# Substitutions in a nanobody against a MULE transposase domain-containing protein

A phenylalanine projecting from a strand marked the binding site on the target, a MULE transposase domain-containing protein from Spirochaetota. All three binding loops (CDRs) of the starting nanobody touched it.

None of these binders was made or assayed; all structures and binding outcomes are computed predictions.

Target sequence: MQSCVFYVTVKKDLKKAFQDFFPHMSNAYIGMAKLFDPDKRYPVLAVDKVTVFTKDGDEAESARFLVPTENENFIWIQCELFAFAGISDCDNA

Starting nanobody: QLQLVESGGGLVQAGGSMRLSCAASRNLDAYYMGWHRQAPGKQRELVAKIIGDLITYADSVKGRFTISRDNTKNTVYLQMNSLKVEDTAVYYCAAVLAWSRDRYWGQGTQVTVSS

The predicted pose of the binder on its target:
């Protein structure tokens, strides 16, 4: 059994995604948009459990993904800002 | 990396007022901001948070403390009125990047309320 890497893309309408999941911070998408090519897929290198704020300020459980950026750094990002973009072949090295 | 520097702490008599400032090294539009405090021998606790235009306070400080922000100065404030001896603590500024949930802390500023 080999581990596999799944891939994601940032959602095509990133502004709407921020409005849906970050209603109090909707303009924050501009900073994130600089880190990702909307037409490129990115490997998810790790998954972590997080709490996020709902629209009413309550807390809910979610996940964050560790992904590479166009600046050659790795950052954690809430999974709700991505769409699934396939799985690589399993690593057999 | 976001850097946060608190200022404004010190010694104050009970019933007095004090204003803390938290200066950030960059624009805060993408950050949830808050103040926490830690009294000697106790766990760090949330005092106030500001999430865009939503503001929440701990019950112990409601009506006495006010959090605000000035985005043109990249600064968050905590106005503390009617101070009590039990408000004595190190106060920490906190920032959370909205989409990554990465958290950043300042070094803290001591507030001591004498009776």
């Amino acid at each position: 059994m080999q581990s596999c890497v799944f891939y994601v893309t940032v959602k095509k309408d990133l502004k709407k995604a921020f409005q849906d999941f970050f209603p109090h911070m909707s303009n924050a998408y501009i900073g994130m948009a600089k880190l990702f090519d909307p037409d490129k897929r990115y490997p998810v290198l790790a998954v972590d459990k997080v709490t996020v704020f709902t629209k009413d300020g309550d807390e809910a459980e979610s996940a964050r993904f560790l992904v590479p950026t166009e600046n050659e750094n790795f950052i954690w990002i809430q999974c709700e800002l991505f769409a699934f973009a396939g799985i690589s072949d399993c690593d057999n090295a | 990396q976001l850097q946060l520097v608190e200022s404004g702490g010190g010694l104050v008599q009970a019933g007095g007022s004090m204003r803390l400032s938290c200066a950030a090294s960059r624009n805060l539009d993408a950050y949830y901001m808050g103040w926490h405090r830690q009294a000697p021998g106790k766990q760090r606790e949330l005092v106030a948070k500001i999430i865009g235009d939503l503001i929440t306070y701990a019950d112990s400080v409601k009506g006495r403390f006010t959090i605000s922000r000035d985005n043109t100065k990249n600064t968050v404030y905590l106005q503390m009125n009617s101070l009590k001896v039990e408000d004595t603590a190190v106060y920490y500024c906190a920032a959370v990047l909205a989409w990554s949930r990465d958290r950043y802390w300042g070094q803290g500023t001591q507030v001591t309320v004498s009776s």

Numbering is sequential along each chain and follows no antibody scheme. Every substitution was in the nanobody, and each round was compared with the reference, the best design up to that point.

## Round 1: Y31V + R101W

The Y31V + R101W variant showed about the same predicted binding and was not kept. In CDR1, Val31 sat closer against target Met25 than tyrosine had. In CDR3, Trp101 covered the same target residues as arginine (Val50, Val52, Phe53 and Gln78), trading a hydrogen bond to the Thr51 backbone for one to Gln78. Nanobody Tyr32 and Lys49 lost some packing, perhaps offsetting any gain.

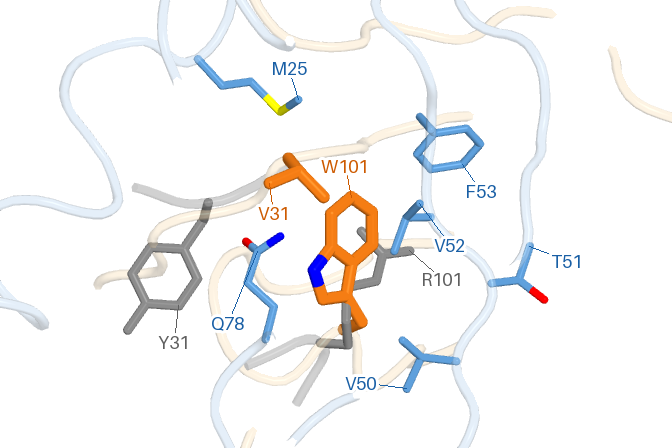
Y31V + R101W near target Met25, Val50, Phe53 and Gln78, with old side chains gray, new ones orange and target residues blue. The close-ups each come from a single predicted structure, whose polar contacts are dashed; the description keeps to bonds found in a majority of the models.

## Round 2: D53S + R101G

For D53S + R101G, the prediction was improved binding, and this variant became the reference. Ser53 in CDR2 preserved aspartate's hydrogen bond to target His24. Gly101 gave up arginine's packing and hydrogen bond, while nanobody Ala98 gained a backbone hydrogen bond to target Gln78. Removing bulk may have let CDR3 settle, though neither substitution was tried alone.

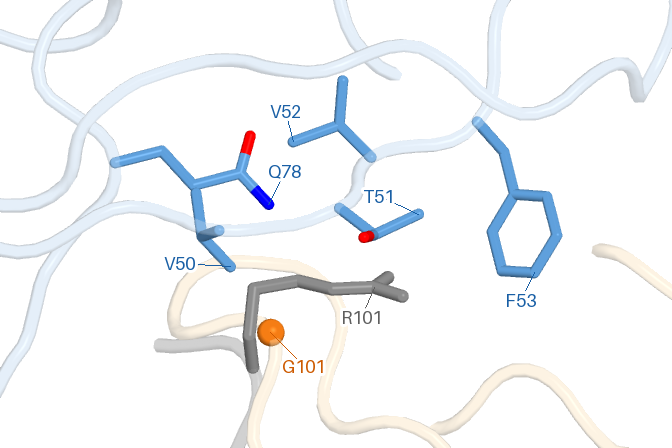
R101G near target Val50, Thr51, Phe53 and Gln78.

## Round 3: W99T + G101E

Against the reference, W99T + G101E was predicted to lose heavily on binding. Trp99 in CDR3 had rested on the target's helical Phe18 and Ala28, its backbone hydrogen-bonded to that of Gln78. The variant could not be placed reliably. Threonine probably left that space unfilled, and glutamate may have been ill suited beside the target's nonpolar Val50.

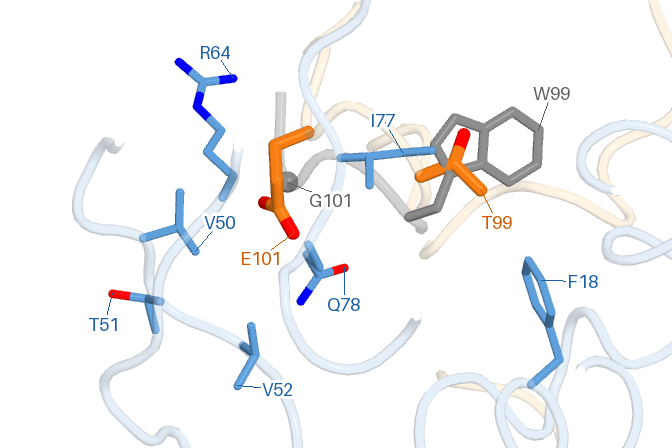
W99T + G101E near target Phe18, Val50, Arg64 and Gln78.

## Round 4: L54D + D102Y

L54D + D102Y was likely a large setback, and gave no dependable model of the complex. Leu54 in CDR2 had touched target His24 and Asp56, so aspartate risked charge repulsion. In CDR3, neutral tyrosine could not reproduce Asp102's salt bridge with target Arg64.

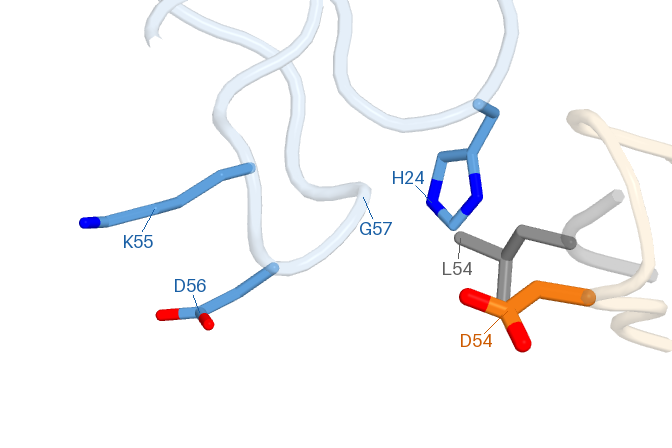
L54D near target His24, Lys55 and Asp56.

## Round 5: Y32F + G52E

The Y32F + G52E variant showed poorer predicted binding. Phe32 in CDR1 retained tyrosine's contacts with target Met25 and Phe53 and added Phe22. Glu52 in CDR2 pressed against target His24 and Met25, which glycine had only grazed, and hydrogen-bonded to the Met25 backbone. However, nanobody Ser53 and Ala98 lost their hydrogen bonds to the target, suggesting that the additions disturbed the fit.

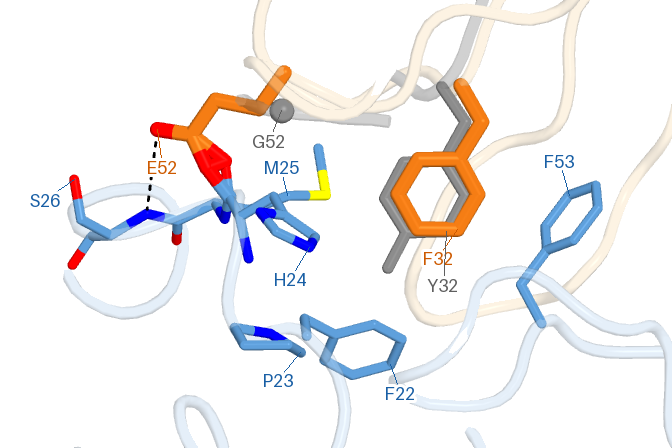
Y32F + G52E near target Phe22, His24, Met25 and Phe53.

## Round 6: K49Y + I51L

With K49Y + I51L, computed binding improved, and both CDR2 substitutions entered the reference. Tyr49 stayed on target Phe53 but gave up lysine's packing and hydrogen bond at target Gly57. Leu51 kept isoleucine's contact with Phe53 and also reached Gly57. Together they plausibly gave the phenylalanine ring a better nonpolar cover.

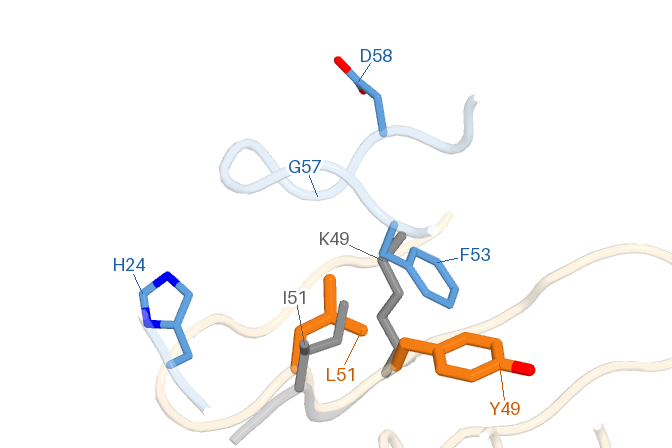
K49Y + I51L near target Phe53 and Gly57.

## Round 7: Y32L + R103K

Against the new reference, Y32L + R103K lost badly on predicted binding, and its placement was uncertain. Leucine removed the aromatic ring lying against target Met25 and Phe53. Arg103 in CDR3 had formed a salt bridge with target Glu59 and a hydrogen bond to the target's Thr51 backbone. Lysine kept the charge but perhaps could not serve both partners.

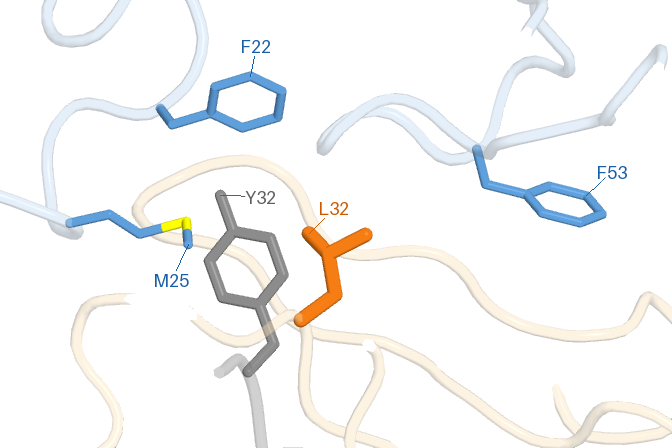
Y32L near target Phe22, Met25 and Phe53.

## Round 8: G52D + L54K

G52D + L54K was predicted to be a major step backward. Asp52 lay against target His24, which glycine had scarcely reached. Lys54 abandoned leucine's contact with that histidine, lying along target Asp56 and Gly57 and hydrogen-bonding to the Asp56 backbone. Partly burying two charges may have cost more than these contacts returned.

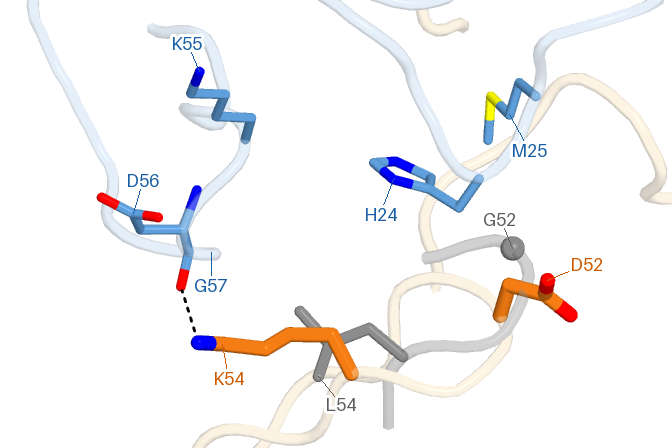
G52D + L54K near target His24, Asp56 and Gly57.

## Round 9: D29Y + D102Y

The D29Y + D102Y variant showed far poorer predicted binding and no trustworthy binding geometry. Asp29 in CDR1 had only brushed target Met25, so losing the salt bridge from Asp102 to target Arg64 seemed the likelier cause, as in round 4.

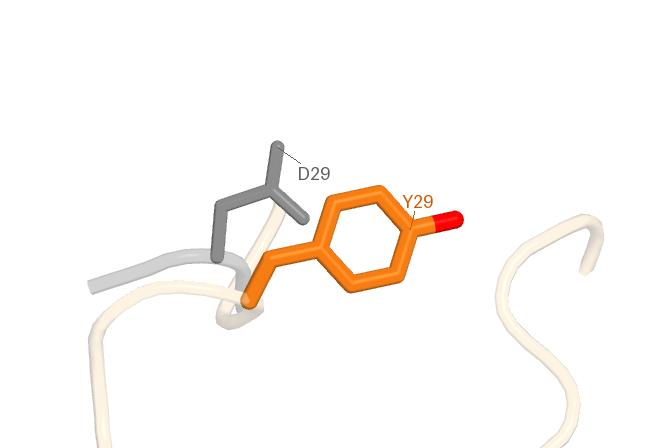
D29Y overlaid on the earlier design's pose, with no target residue close enough to draw.

## Round 10: D29Y + W99T

For D29Y + W99T, expected binding weakened sharply, and the complex could not be modelled with confidence. Asp29 was peripheral, whereas Trp99 had nestled among target Phe18, Met32, Ile75 and Ile77. Small, polar threonine was probably a poor match for that hydrophobic pocket.

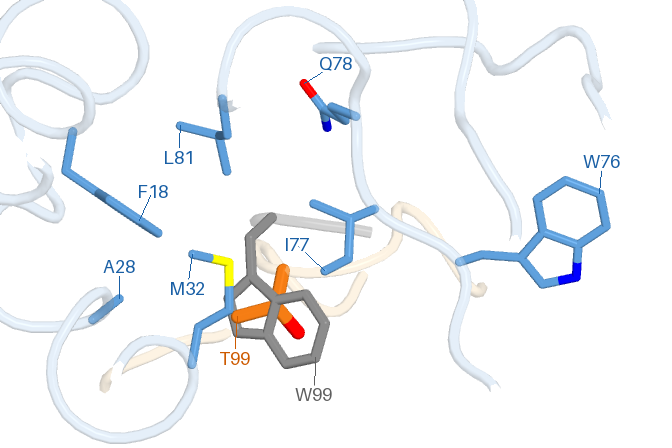
W99T overlaid on the earlier design's pose, near target Phe18, Met32 and Ile77.

## Round 11: A30D + A98V

Against the reference, A30D + A98V won by a wide margin on predicted binding, and both were carried forward. The contacts did not explain the gain. Asp30 in CDR1 still only skimmed target Met25 and Ala28, while Val98 in CDR3 kept alanine's packing on target Phe22 and Met25 and its backbone hydrogen bond to Gln78. Valine may have filled that nonpolar space more snugly, but its effect was not isolated.

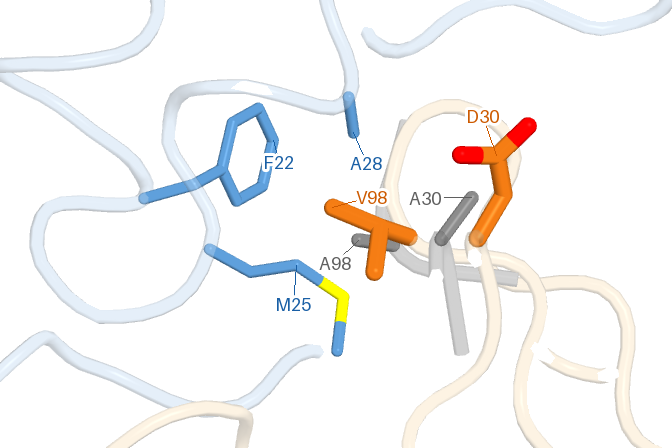
A30D + A98V near target Phe22, Met25 and Ala28.

## Round 12: S53L + G101Y

S53L + G101Y was likely a setback. Leu53 retained a backbone hydrogen bond with target His24 but lacked the hydroxyl for serine's additional bond. Tyr101 reached target Val50, Val52 and Gln78 and hydrogen-bonded to the Phe53 backbone. Meanwhile, nanobody Val98 lost its bond to Gln78, and nanobody Arg103 its salt bridge to target Glu59, suggesting that the ring shifted CDR3.

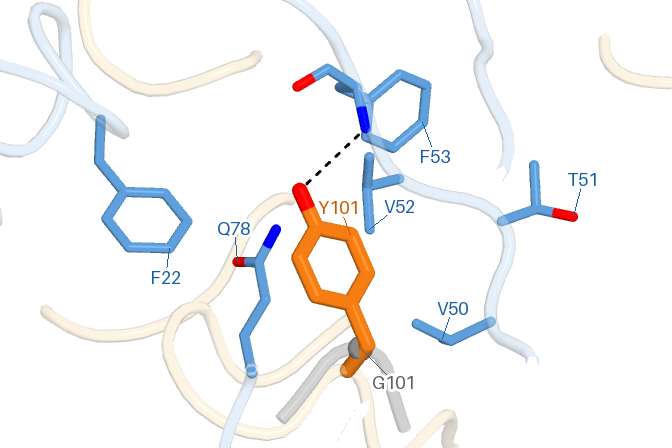
G101Y near target Val50, Val52, Phe53 and Gln78.

## Round 13: L51A + L54G

The L51A + L54G variant showed much poorer computed binding. Ala51 touched target Met25 instead of Phe53 and Gly57, and Gly54 hardly reached target His24. Nanobody Ser53 also lost its backbone bond to that histidine. The leucines probably helped brace CDR2 against the target.

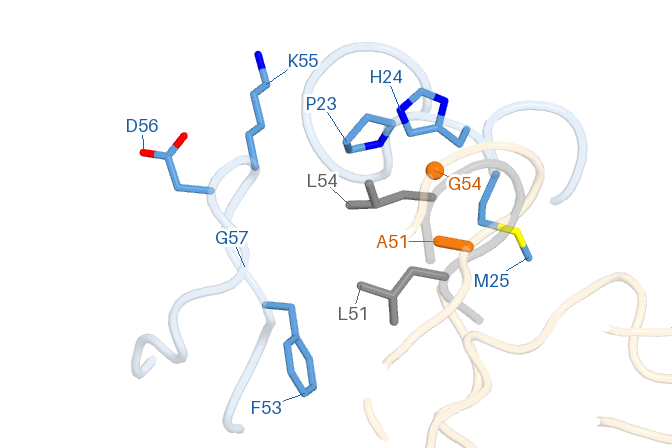
L51A + L54G near target His24, Met25, Phe53 and Gly57.

## Round 14: D30Y + L54N

With D30Y + L54N, predicted binding weakened. Tyr30 gained packing on the target's helical Ala28 and Gly31, and Asn54 remained against target His24, so the contacts offered no clear cause. Polar asparagine may have covered the histidine ring less favorably than leucine.

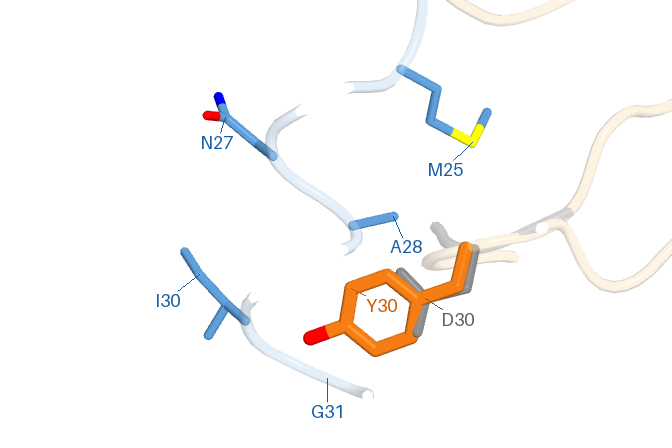
D30Y near target Met25, Ala28 and Gly31.

## Round 15: Y32V + G52L

Against the reference, Y32V + G52L fell far behind on predicted binding, with no reliable placement. Valine was probably too short to span target Met25 and Phe53 as tyrosine had, while leucine may have crowded the target's His24 and Met25 loop.

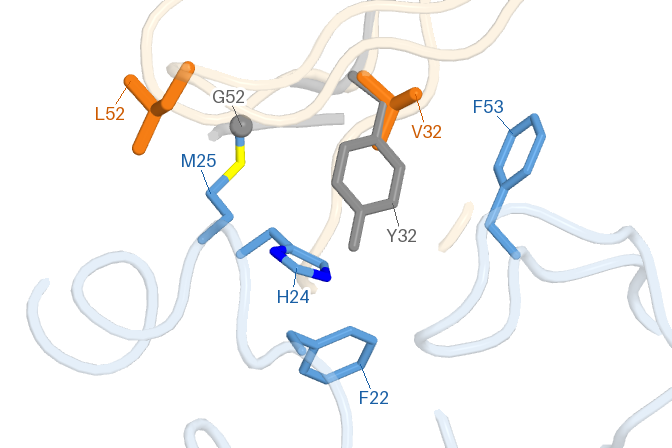
Y32V + G52L overlaid on the earlier design's pose, near target His24, Met25 and Phe53.

## Round 16: G52A + S100G

G52A + S100G was likely a severe setback, leaving the bound geometry unresolved. Ser100 in CDR3 had leaned on target Trp76 and made a backbone hydrogen bond to target Arg64. Glycine may have loosened that loop, or even alanine may have been too large at nanobody position 52.

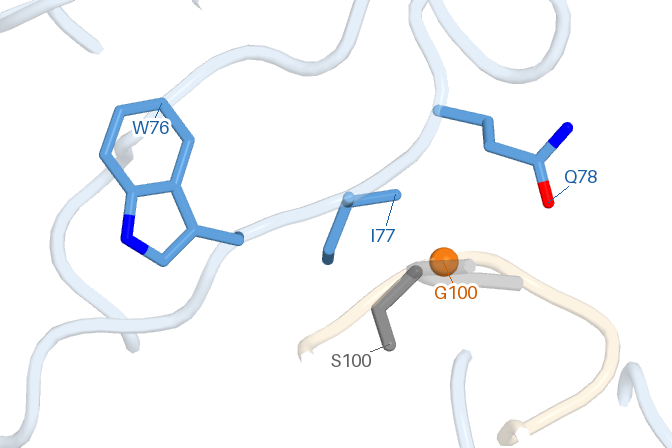
S100G near target Trp76, Ile77 and Gln78.

## Round 17: Y32F + W99T

The Y32F + W99T variant showed far poorer predicted binding and could not be positioned convincingly. Phe32 removed only a hydroxyl, whereas Thr99 removed the ring contacting target Phe18, Ala28, Gly31, Met32 and Ile77. W99T had now fared badly with three different partners, making it the stronger suspect.

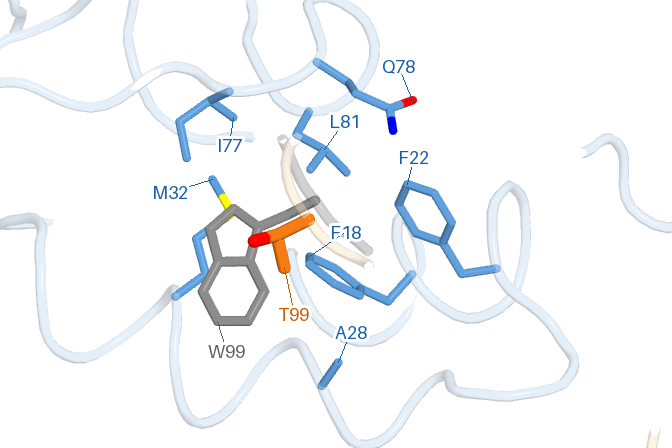
W99T overlaid on the earlier design's pose, near target Phe18, Ala28, Met32 and Ile77.

## A30D + K49Y + I51L + D53S + A98V + R101G

The best design emerged in round 11 and included the substitutions from rounds 2 and 6. Its predicted binding was far better than the starting nanobody's, with moderate confidence in the modelled interface.

Final nanobody: QLQLVESGGGLVQAGGSMRLSCAASRNLDDYYMGWHRQAPGKQRELVAYILGSLITYADSVKGRFTISRDNTKNTVYLQMNSLKVEDTAVYYCAAVLVWSGDRYWGQGTQVTVSS

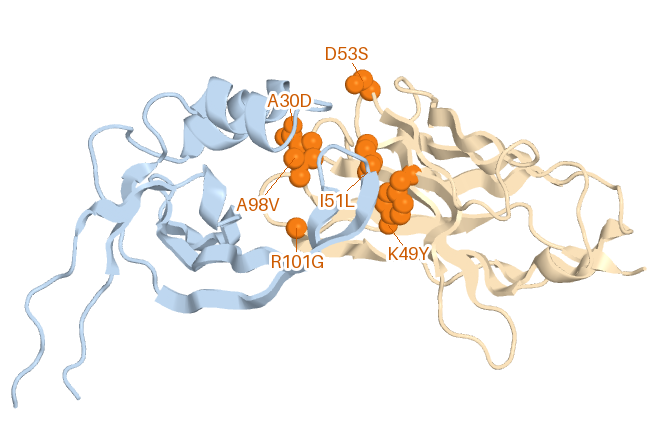
The final complex, with the target pale blue, the nanobody pale orange and the substituted side chains as orange spheres.

## What the target wanted

Because substitutions came in pairs, preferences at single positions remain inferences. The predictions favored a largely hydrophobic interface, with nanobody Trp99 in the pocket formed by target Phe18, Met32 and Ile77, and a compact Val98 against target Phe22 and Met25. Target Phe53 was best covered by the nanobody's aromatic Tyr32 and Tyr49 and aliphatic Leu51.

Around this core, they favored a hydrogen-bonding Ser53 and a nonpolar Leu54 at target His24, and Ser100 beside target Trp76. Charges were matched, with acidic Asp102 opposite target Arg64 and basic Arg103 opposite target Glu59.

Glycine was preferred at nanobody position 52 and sufficed at 101. The predictions argued against enlarging Gly52, shrinking Trp99, Tyr32 or the CDR2 leucines, removing Asp102's charge, and adding packing at the expense of existing hydrogen bonds.